Engineer: The target is a bacterial DUF1330 domain-containing protein.

Target sequence: MKPKGTLWIAAFAALVVPMRVAHPQPSPTATAPAYYISEFELTDAEGIKPYSAAVESTFTPFGGRYVVRGGQAKSLEGDATKRVVIIAFPSFEQAQGWYDSPAYRAIQPIRHRSAKSRVYIVEGLRPEPN

Starting minibinder sequence: NEEIRRYIARLEKLYAILAPLFEKYFDAKKKGDKKTAKYYSGLIDIQLAKIQKTNKKLKAAMRQAQ

Backbone model:
């Protein structure tokens, strides 16, 4: 059924809600953080350098920050540990939004061509209320 | 927050410049064309410096907004 007389773009501005991306959820407690984890082995140590120099700028707008950036790793059990990067985000939505962002997609092929990686996002523990 | 938006927009423009330079760099490497690869590596380094400088300013602006 055709809406009466006013199938205006302005009249359906209320459809803006589905266009919302990564906005905060109301909560009585703080949102759980999330962590992007990259387990990687460089296949081209020189070729990764542009990615390594640019990647922080891609996650800064999403509130991302490094927690681990290829620091010492010691294998205790199982297969030998690969190199690890961990980037913390304020929420799972922000981590996902970053990974899917045009900014990250612009540099992601550099990593794909320069490293073998297993990458994933995990939810962290909610901080307790003060 | 308008300052933060301006820095984000500047970064997006810089990524748009970087992406085709990176593709030409890897194409040259795949072909073994060391001279062309070095040329694009130099152009990439220029854009990376601009990106890093802009990101430093963005981080400072975000801290001030907290």
């Amino acid at each position: 059924m055709k809406p009466k007389g006013t199938l205006w773009i302005a009249a359906f501005a209320a459809l803006v809600v589905p266009m919302r991306v990564a906005h905060p959820q109301p909560s009585p407690t703080a949102t759980a953080p999330a962590y992007y984890i990259s387990e990687f082995e460089l296949t081209d140590a020189e070729g990764i350098k542009p990615y390594s120099a640019a990647v922080e700028s891609t996650f800064t707008p999403f509130g991302g920050r490094y927690v681990v950036r290829g620091g010492q790793a010691k294998s205790l059990e199982g297969d030998a540990t690969k190199r690890v990067v961990i980037i913390a985000f304020p929420s799972f939505e922000q981590a996902q939004g970053w990974y899917d962002s045009p900014a990250y997609r612009a540099i992601q092929p550099i990593r794909h061509r320069s490293a073998k990686s297993r990458v994933y996002i995990v939810e962290g523990l909610r901080p307790e209320p003060n | 927050n308008e300052e933060i938006r301006r820095y984000i927009a500047r970064l997006e423009k810089l990524y748009a410049i970087l992406a085709p330079l990176f593709e030409k760099y890897f194409d040259a490497k795949k072909k073994g064309d060391k001279k062309t690869a070095k040329y694009y590596s130099g152009l990439i380094d220029i854009q990376l410096a601009k990106i890093q400088k802009t990101n430093k300013k963005l981080k400072a602006a975000m801290r001030q907004a907290q």

Analyst: All structures and outcomes here are computed predictions, so real binding may differ.

Engineer: The first round is N55E. The binder's N55, on helix 2, rests against target S57 and hydrogen-bonds to target T60. Would this mutation likely compromise the binder's hold?

Analyst: Yes, the predicted hold is far weaker, and the starting design remains the running best. The variant has no reliably modelled placement on the target. Glutamate is longer, charged and unable to donate a side-chain hydrogen bond, so it may fit poorly here.

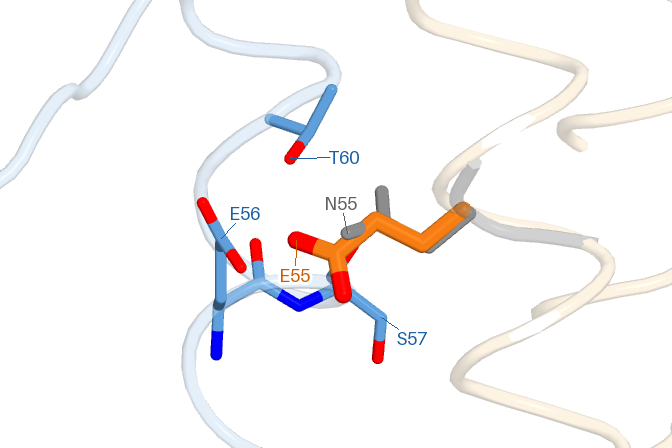
N55E near target E56, S57 and T60, with the variant overlaid on the earlier pose, the old side chain gray, the new one orange and target residues blue. In every panel, a dashed line is a polar contact in that particular model; a bond that most other predictions lack is treated as absent in the text.

Engineer: The binder's E23, on helix 1, forms a salt bridge with target R113. Any binding penalty from E23L?

Analyst: Yes, a large predicted penalty. Leucine makes no lasting contact with the target, although binder F26 gains one with target I110. Losing the negative partner for R113 probably costs more than that packing returns.

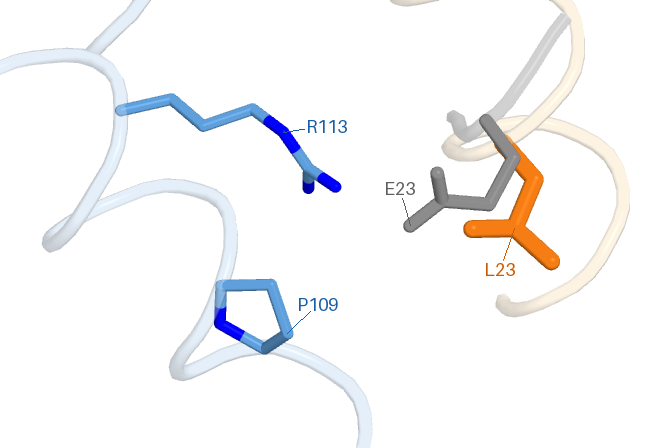
E23L, shown with target P109 and R113.

Engineer: Characterise the effect of L11Y, where the binder's helix 1 leucine touches target S57.

Analyst: Strongly unfavourable: predicted binding suffers. Tyrosine reaches target S57 and P61, and binder F26 meets target I110. However, binder Y15 loses its packing and hydrogen bonds with S57, bonding instead to the backbone of target A54. The larger ring seems to displace its neighbour.

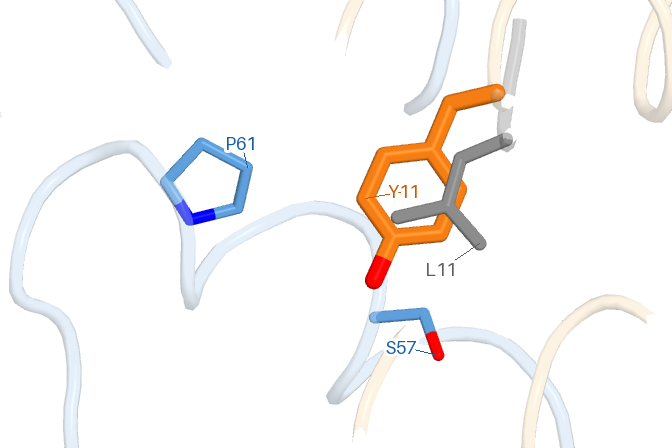
L11Y beside target S57 and P61.

Engineer: The binder's F22, on helix 1, lies against target I110. Would F22L loosen the hold?

Analyst: Unlikely; the hold is predicted to tighten, and F22L joins the running best. Leucine keeps I110 and adds target P50, while binder F26 also settles against I110. A smaller hydrophobic side chain may fit more easily between these target helices.

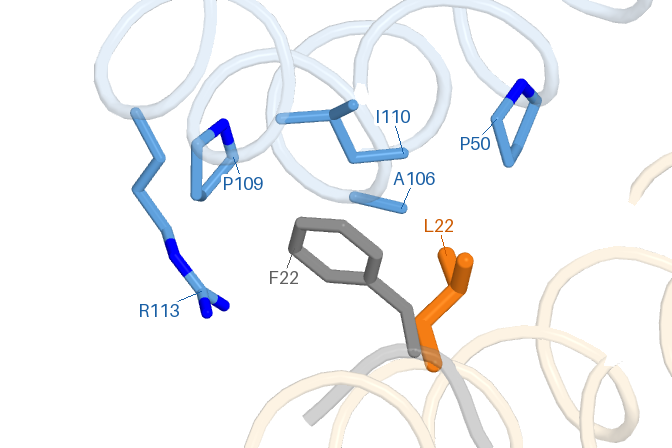
F22L among target P50, A106, P109, I110 and R113.

Engineer: With F22L in place, any penalty from N55S, which shortens the binder residue touching target S57 and bonded to T60?

Analyst: Yes, a heavy one is expected. Serine still touches S57 but makes no bond to T60. Binder L11 loses S57, while binder L48 gains target A54. Serine is polar, but probably too short to stand in for asparagine.

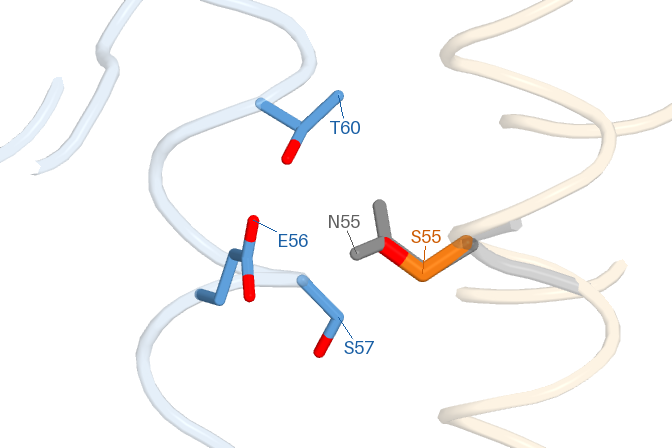
N55S near target E56, S57 and T60, with the old binder overlaid on the new pose.

Engineer: Characterise N55A, which removes the binder's amide from beside target S57 and T60 and leaves a methyl group.

Analyst: Very unfavourable for predicted binding. No dependable arrangement of the complex emerges, so there are no new contacts to interpret. Alanine presumably lacks both the reach and the hydrogen bonding this site favours.

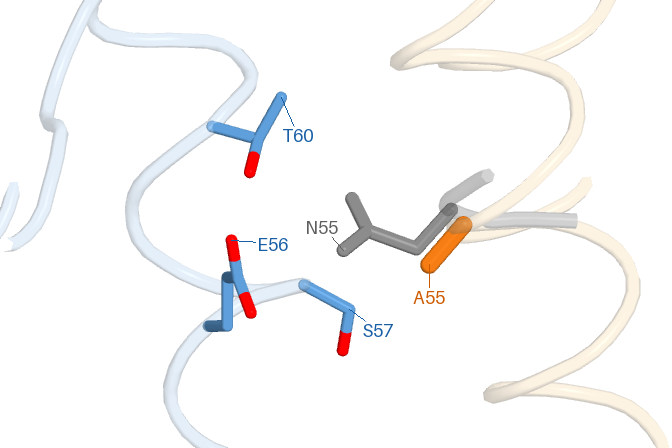
N55A with target E56, S57 and T60.

Engineer: Would N55Y compromise the hold? It puts a large ring where the binder's asparagine meets target S57 and T60.

Analyst: Yes, severely, in the prediction. Tyrosine hydrogen-bonds to target E56 and T60 and packs against both and S57, while binder A19 gains target A106. But binder L58 loses T60 and P61, and binder L11 loses S57. The ring's own contacts seem to come at its neighbours' expense.

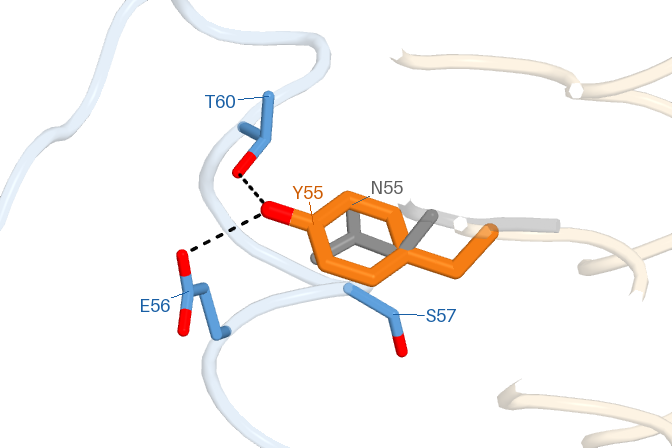
N55Y beside target E56, S57 and T60.

Engineer: N55Q keeps the amide that the binder presents to target S57 and T60, on a side chain one carbon longer. Any penalty?

Analyst: Yes, again a large predicted one. Glutamine bonds to T60 and touches target E56, S57 and T60, but binder K59 and M62 lose their packing against E56 and T60 respectively. The hydrogen bond alone is apparently insufficient, and the spacing set by asparagine may matter too.

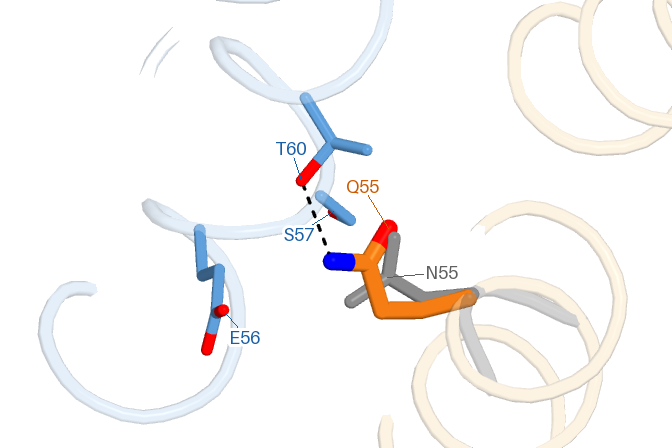
N55Q near target E56, S57 and T60, with the old binder overlaid on the new pose.

Engineer: The binder's I44, on helix 2, sits against target P50. How would you characterise I44V?

Analyst: Neutral: predicted binding is about the same, and the running best keeps isoleucine. Valine still reaches P50, which suggests that the extra carbon contributes little.

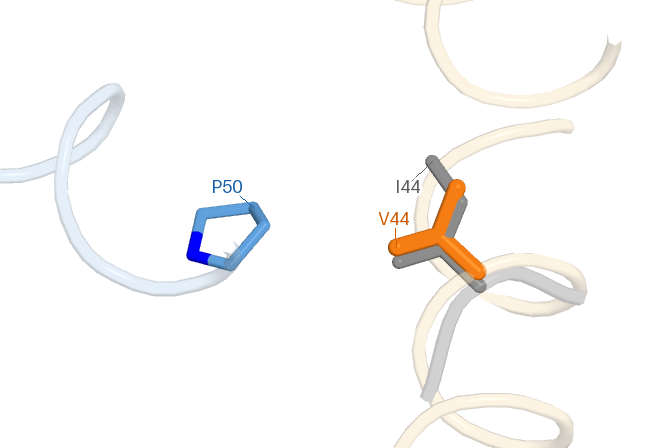
I44V next to target P50.

Engineer: Further along helix 2, binder L58 covers target T60 and P61. Would L58I weaken the hold?

Analyst: Yes, a weaker hold is expected. Isoleucine keeps T60 but misses P61, and binder K59 stops packing against target E56. Branching closer to the backbone probably gives a shape that cannot span the threonine and proline.

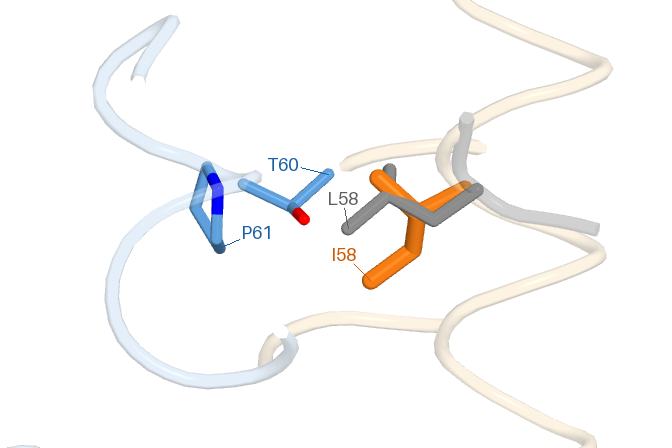
L58I with target T60 and P61.

Engineer: The binder's I8, on helix 1, also touches target P61. Any penalty from I8W?

Analyst: Yes, a steep one is predicted. Tryptophan still touches P61, while binder L48 gains target A54 and binder K59 loses its packing against target E56. Bulk may be the trouble, but these small shifts don't explain so large a drop.

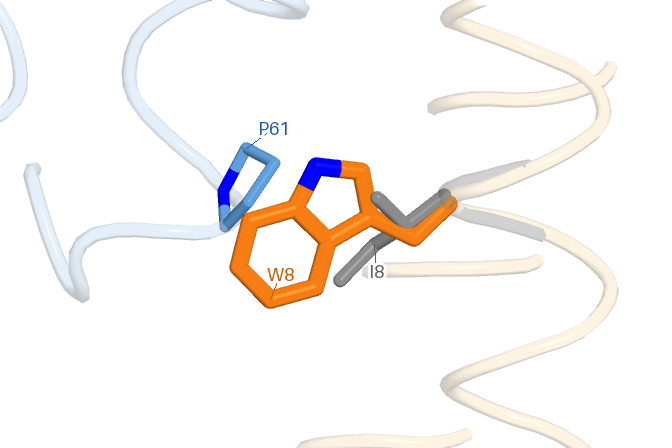
I8W next to target P61.

Engineer: The binder's K30, on helix 1, has no consistent contact with the target. Characterise the effect of K30D.

Analyst: Favourable: predicted binding improves, and the running best becomes F22L/K30D. Aspartate forms a salt bridge with target R113, binder L22 gains target I107, and binder F26 gains target P109. Binder Y15 trades its bonds to the backbone of target S57 and T58 for one to A54, and binder L11 leaves S57. Replacing a positive charge with a negative one near the arginine probably secures this end of the helix.

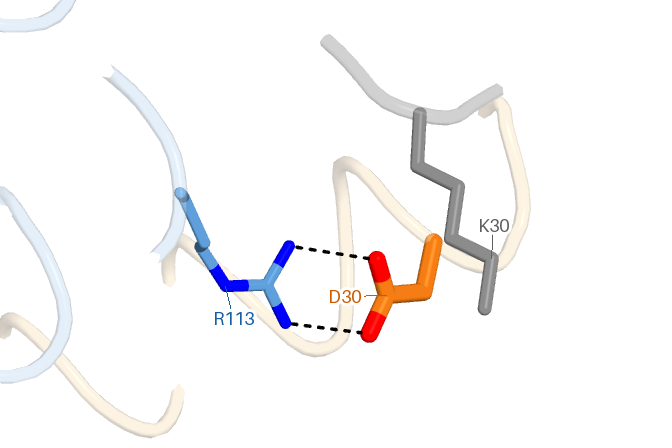
K30D beside target R113.

Engineer: On helix 1, binder Y15 now hydrogen-bonds to target S57 and the A54 backbone, and lies against target T58 and A103. Would Y15F compromise the hold?

Analyst: Unlikely; a tighter hold is predicted, so Y15F is carried forward. Phenylalanine nestles among target A54, S57, T58, A103 and I107. Binder L11 gains target P61, and binder N55 adds packing against target T60 while losing a hydrogen bond to target E56. Without the hydroxyl, the ring probably seats better between the target's helices and avoids the cost of burying a polar group.

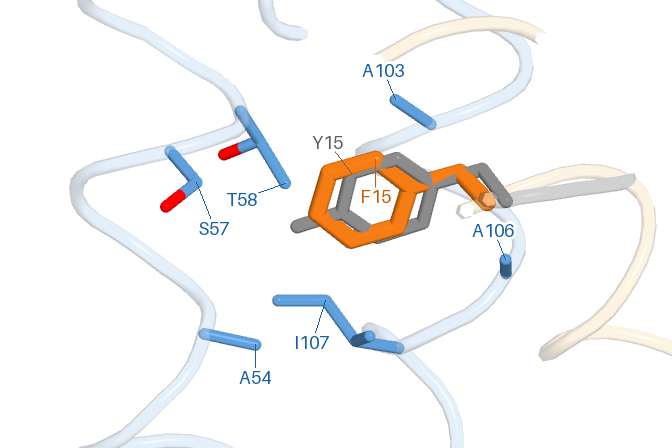
Y15F among target A54, S57, T58, A103, A106 and I107.

Engineer: In this running best, binder L48 on helix 2 touches target P50. Any penalty from L48M?

Analyst: None is predicted, and no bonus either, so leucine stays. Methionine keeps P50 and adds target A54. The cost of ordering a more flexible side chain may offset the added contact.

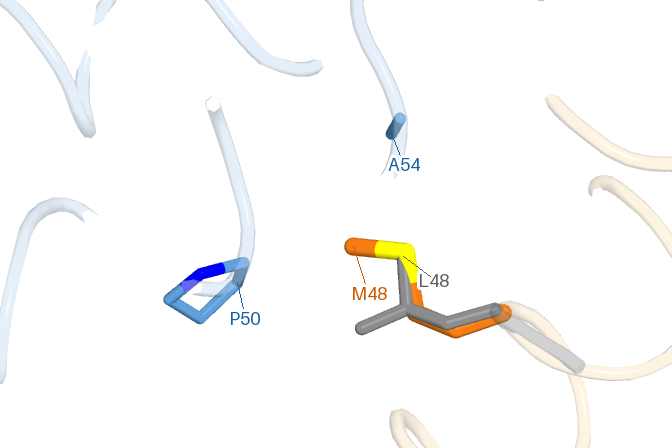
L48M with target P50 and A54.

Engineer: Characterise L48Y, which puts a ring in place of that same binder leucine against target P50.

Analyst: Neutral: modelled binding is essentially unaltered, and the mutation is not kept. Tyrosine bonds to the P50 backbone and lies across target P50, A53 and A54, but binder F15 loses A54. The gains and the loss may cancel.

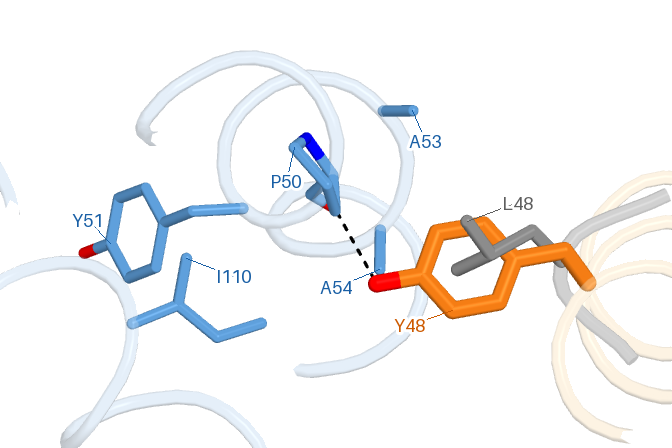
L48Y among target P50, Y51, A53, A54 and I110.

Engineer: The binder's Q52, on helix 2, touches target A53 and hydrogen-bonds to its backbone. Would Q52L loosen the hold?

Analyst: Unlikely; the predicted hold stays about the same, and glutamine remains. Leucine only grazes target A53 and S57. The lost bond seems to be worth little, perhaps because water can satisfy the same groups.

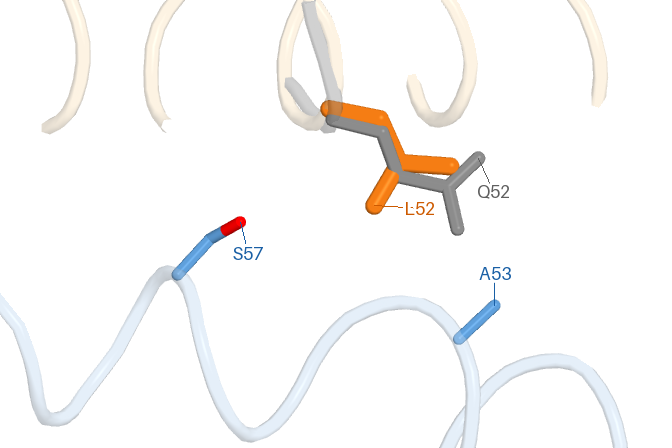
Q52L beside target A53 and S57.

Engineer: Binder N55 now rests against target S57 and T60 and still bonds to T60. Any penalty from N55A in the Y15F/F22L/K30D background?

Analyst: Yes, a clear predicted penalty, so asparagine stays. Alanine touches only S57, and binder L11 loses target P61. The drop is milder than in the earlier N55A round, possibly because the rest of the interface now compensates in part for losing T60.

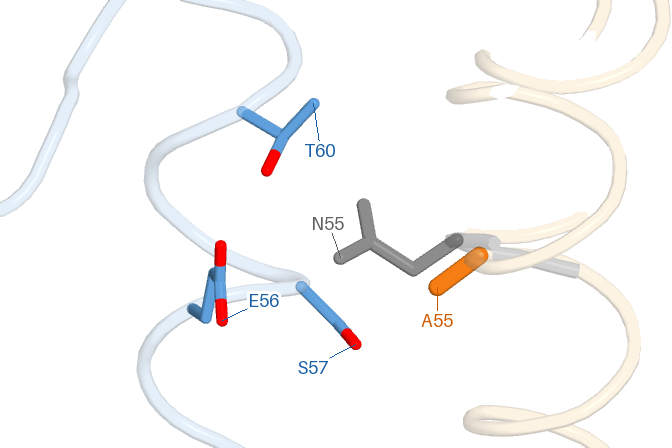
N55A, shown with target E56, S57 and T60.

Engineer: The binder's L11 now lies against target P61. Characterise the effect of L11W.

Analyst: Strongly unfavourable: computed binding falls sharply. Tryptophan bonds to the backbone of target S57 and touches target S57, T58, P61 and A103. Meanwhile binder I8 loses P61, and binder F15 loses target A54 and I107. As with tyrosine, a large ring here appears to unseat binder position 15.

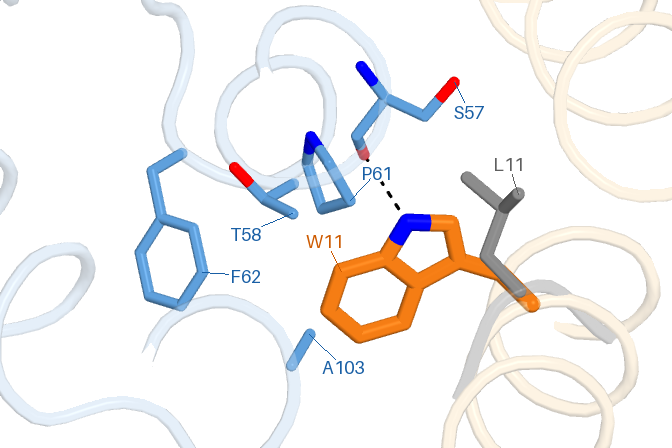
L11W among target S57, T58, P61, F62 and A103.

Engineer: Would L58E compromise the hold, given that the binder's leucine spans target T60 and P61?

Analyst: Yes, it is predicted to weaken, and the running best is unchanged. Glutamate finds no stable partner. Binder N55 loses its bond to T60, and binder L22 and K59 lose packing against target I107 and E56 respectively. Binder Y7, I8 and E12 pick up target P61, F62 and P102, in that order. Putting a charge at this hydrophobic contact may tip the binder toward the start of helix 1.

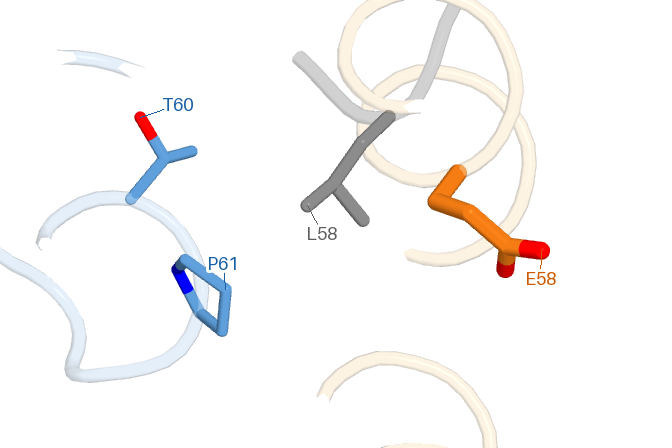
L58E with target T60 and P61.

Engineer: Which design is best overall?

Analyst: Y15F/F22L/K30D, which is predicted to bind far better than the start and has a confidently modelled interface.

Its sequence: NEEIRRYIARLEKLFAILAPLLEKYFDAKDKGDKKTAKYYSGLIDIQLAKIQKTNKKLKAAMRQAQ

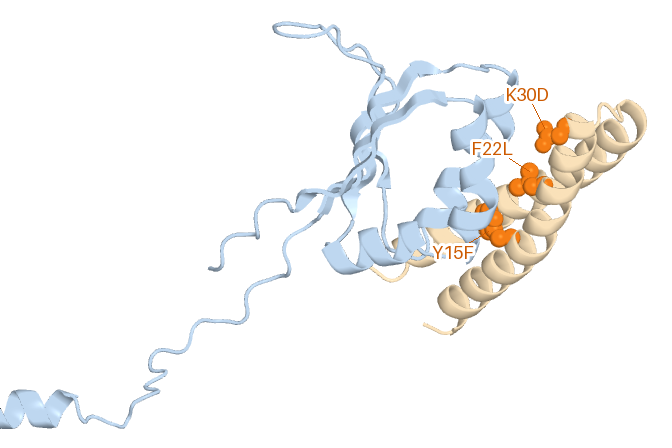
The whole final complex, with the target pale blue, the binder pale orange and the Y15F/F22L/K30D side chains as orange spheres.

Engineer: What does this target want from a binder?

Analyst: Along binder helix 1, the predictions favour well-fitted hydrophobic side chains: I8 and L11 against target P61, F15 among target A54, S57, T58, A103 and I107, and L22 against target I107 and I110. Binder F26 continues that surface over target I110 and R113. They also favour negative charge near R113. Binder D30 supplies the salt bridge in the final model, and replacing the earlier partner, binder E23, with leucine is costly in the starting design.

On helix 2, they favour asparagine at binder position 55, apparently for both its size and its bond to target T60, and leucine at 58 across target T60 and P61. Binder K59 pairs with target E56 nearby. Binder positions 44, 48 and 52 tolerate the mutations tried, without benefit.

The predictions argue against large rings at binder positions 8 and 11, any of the tested replacements for N55, and isoleucine or glutamate at 58. They favour side chains that fit alongside their neighbours over those that gain contacts by displacing them.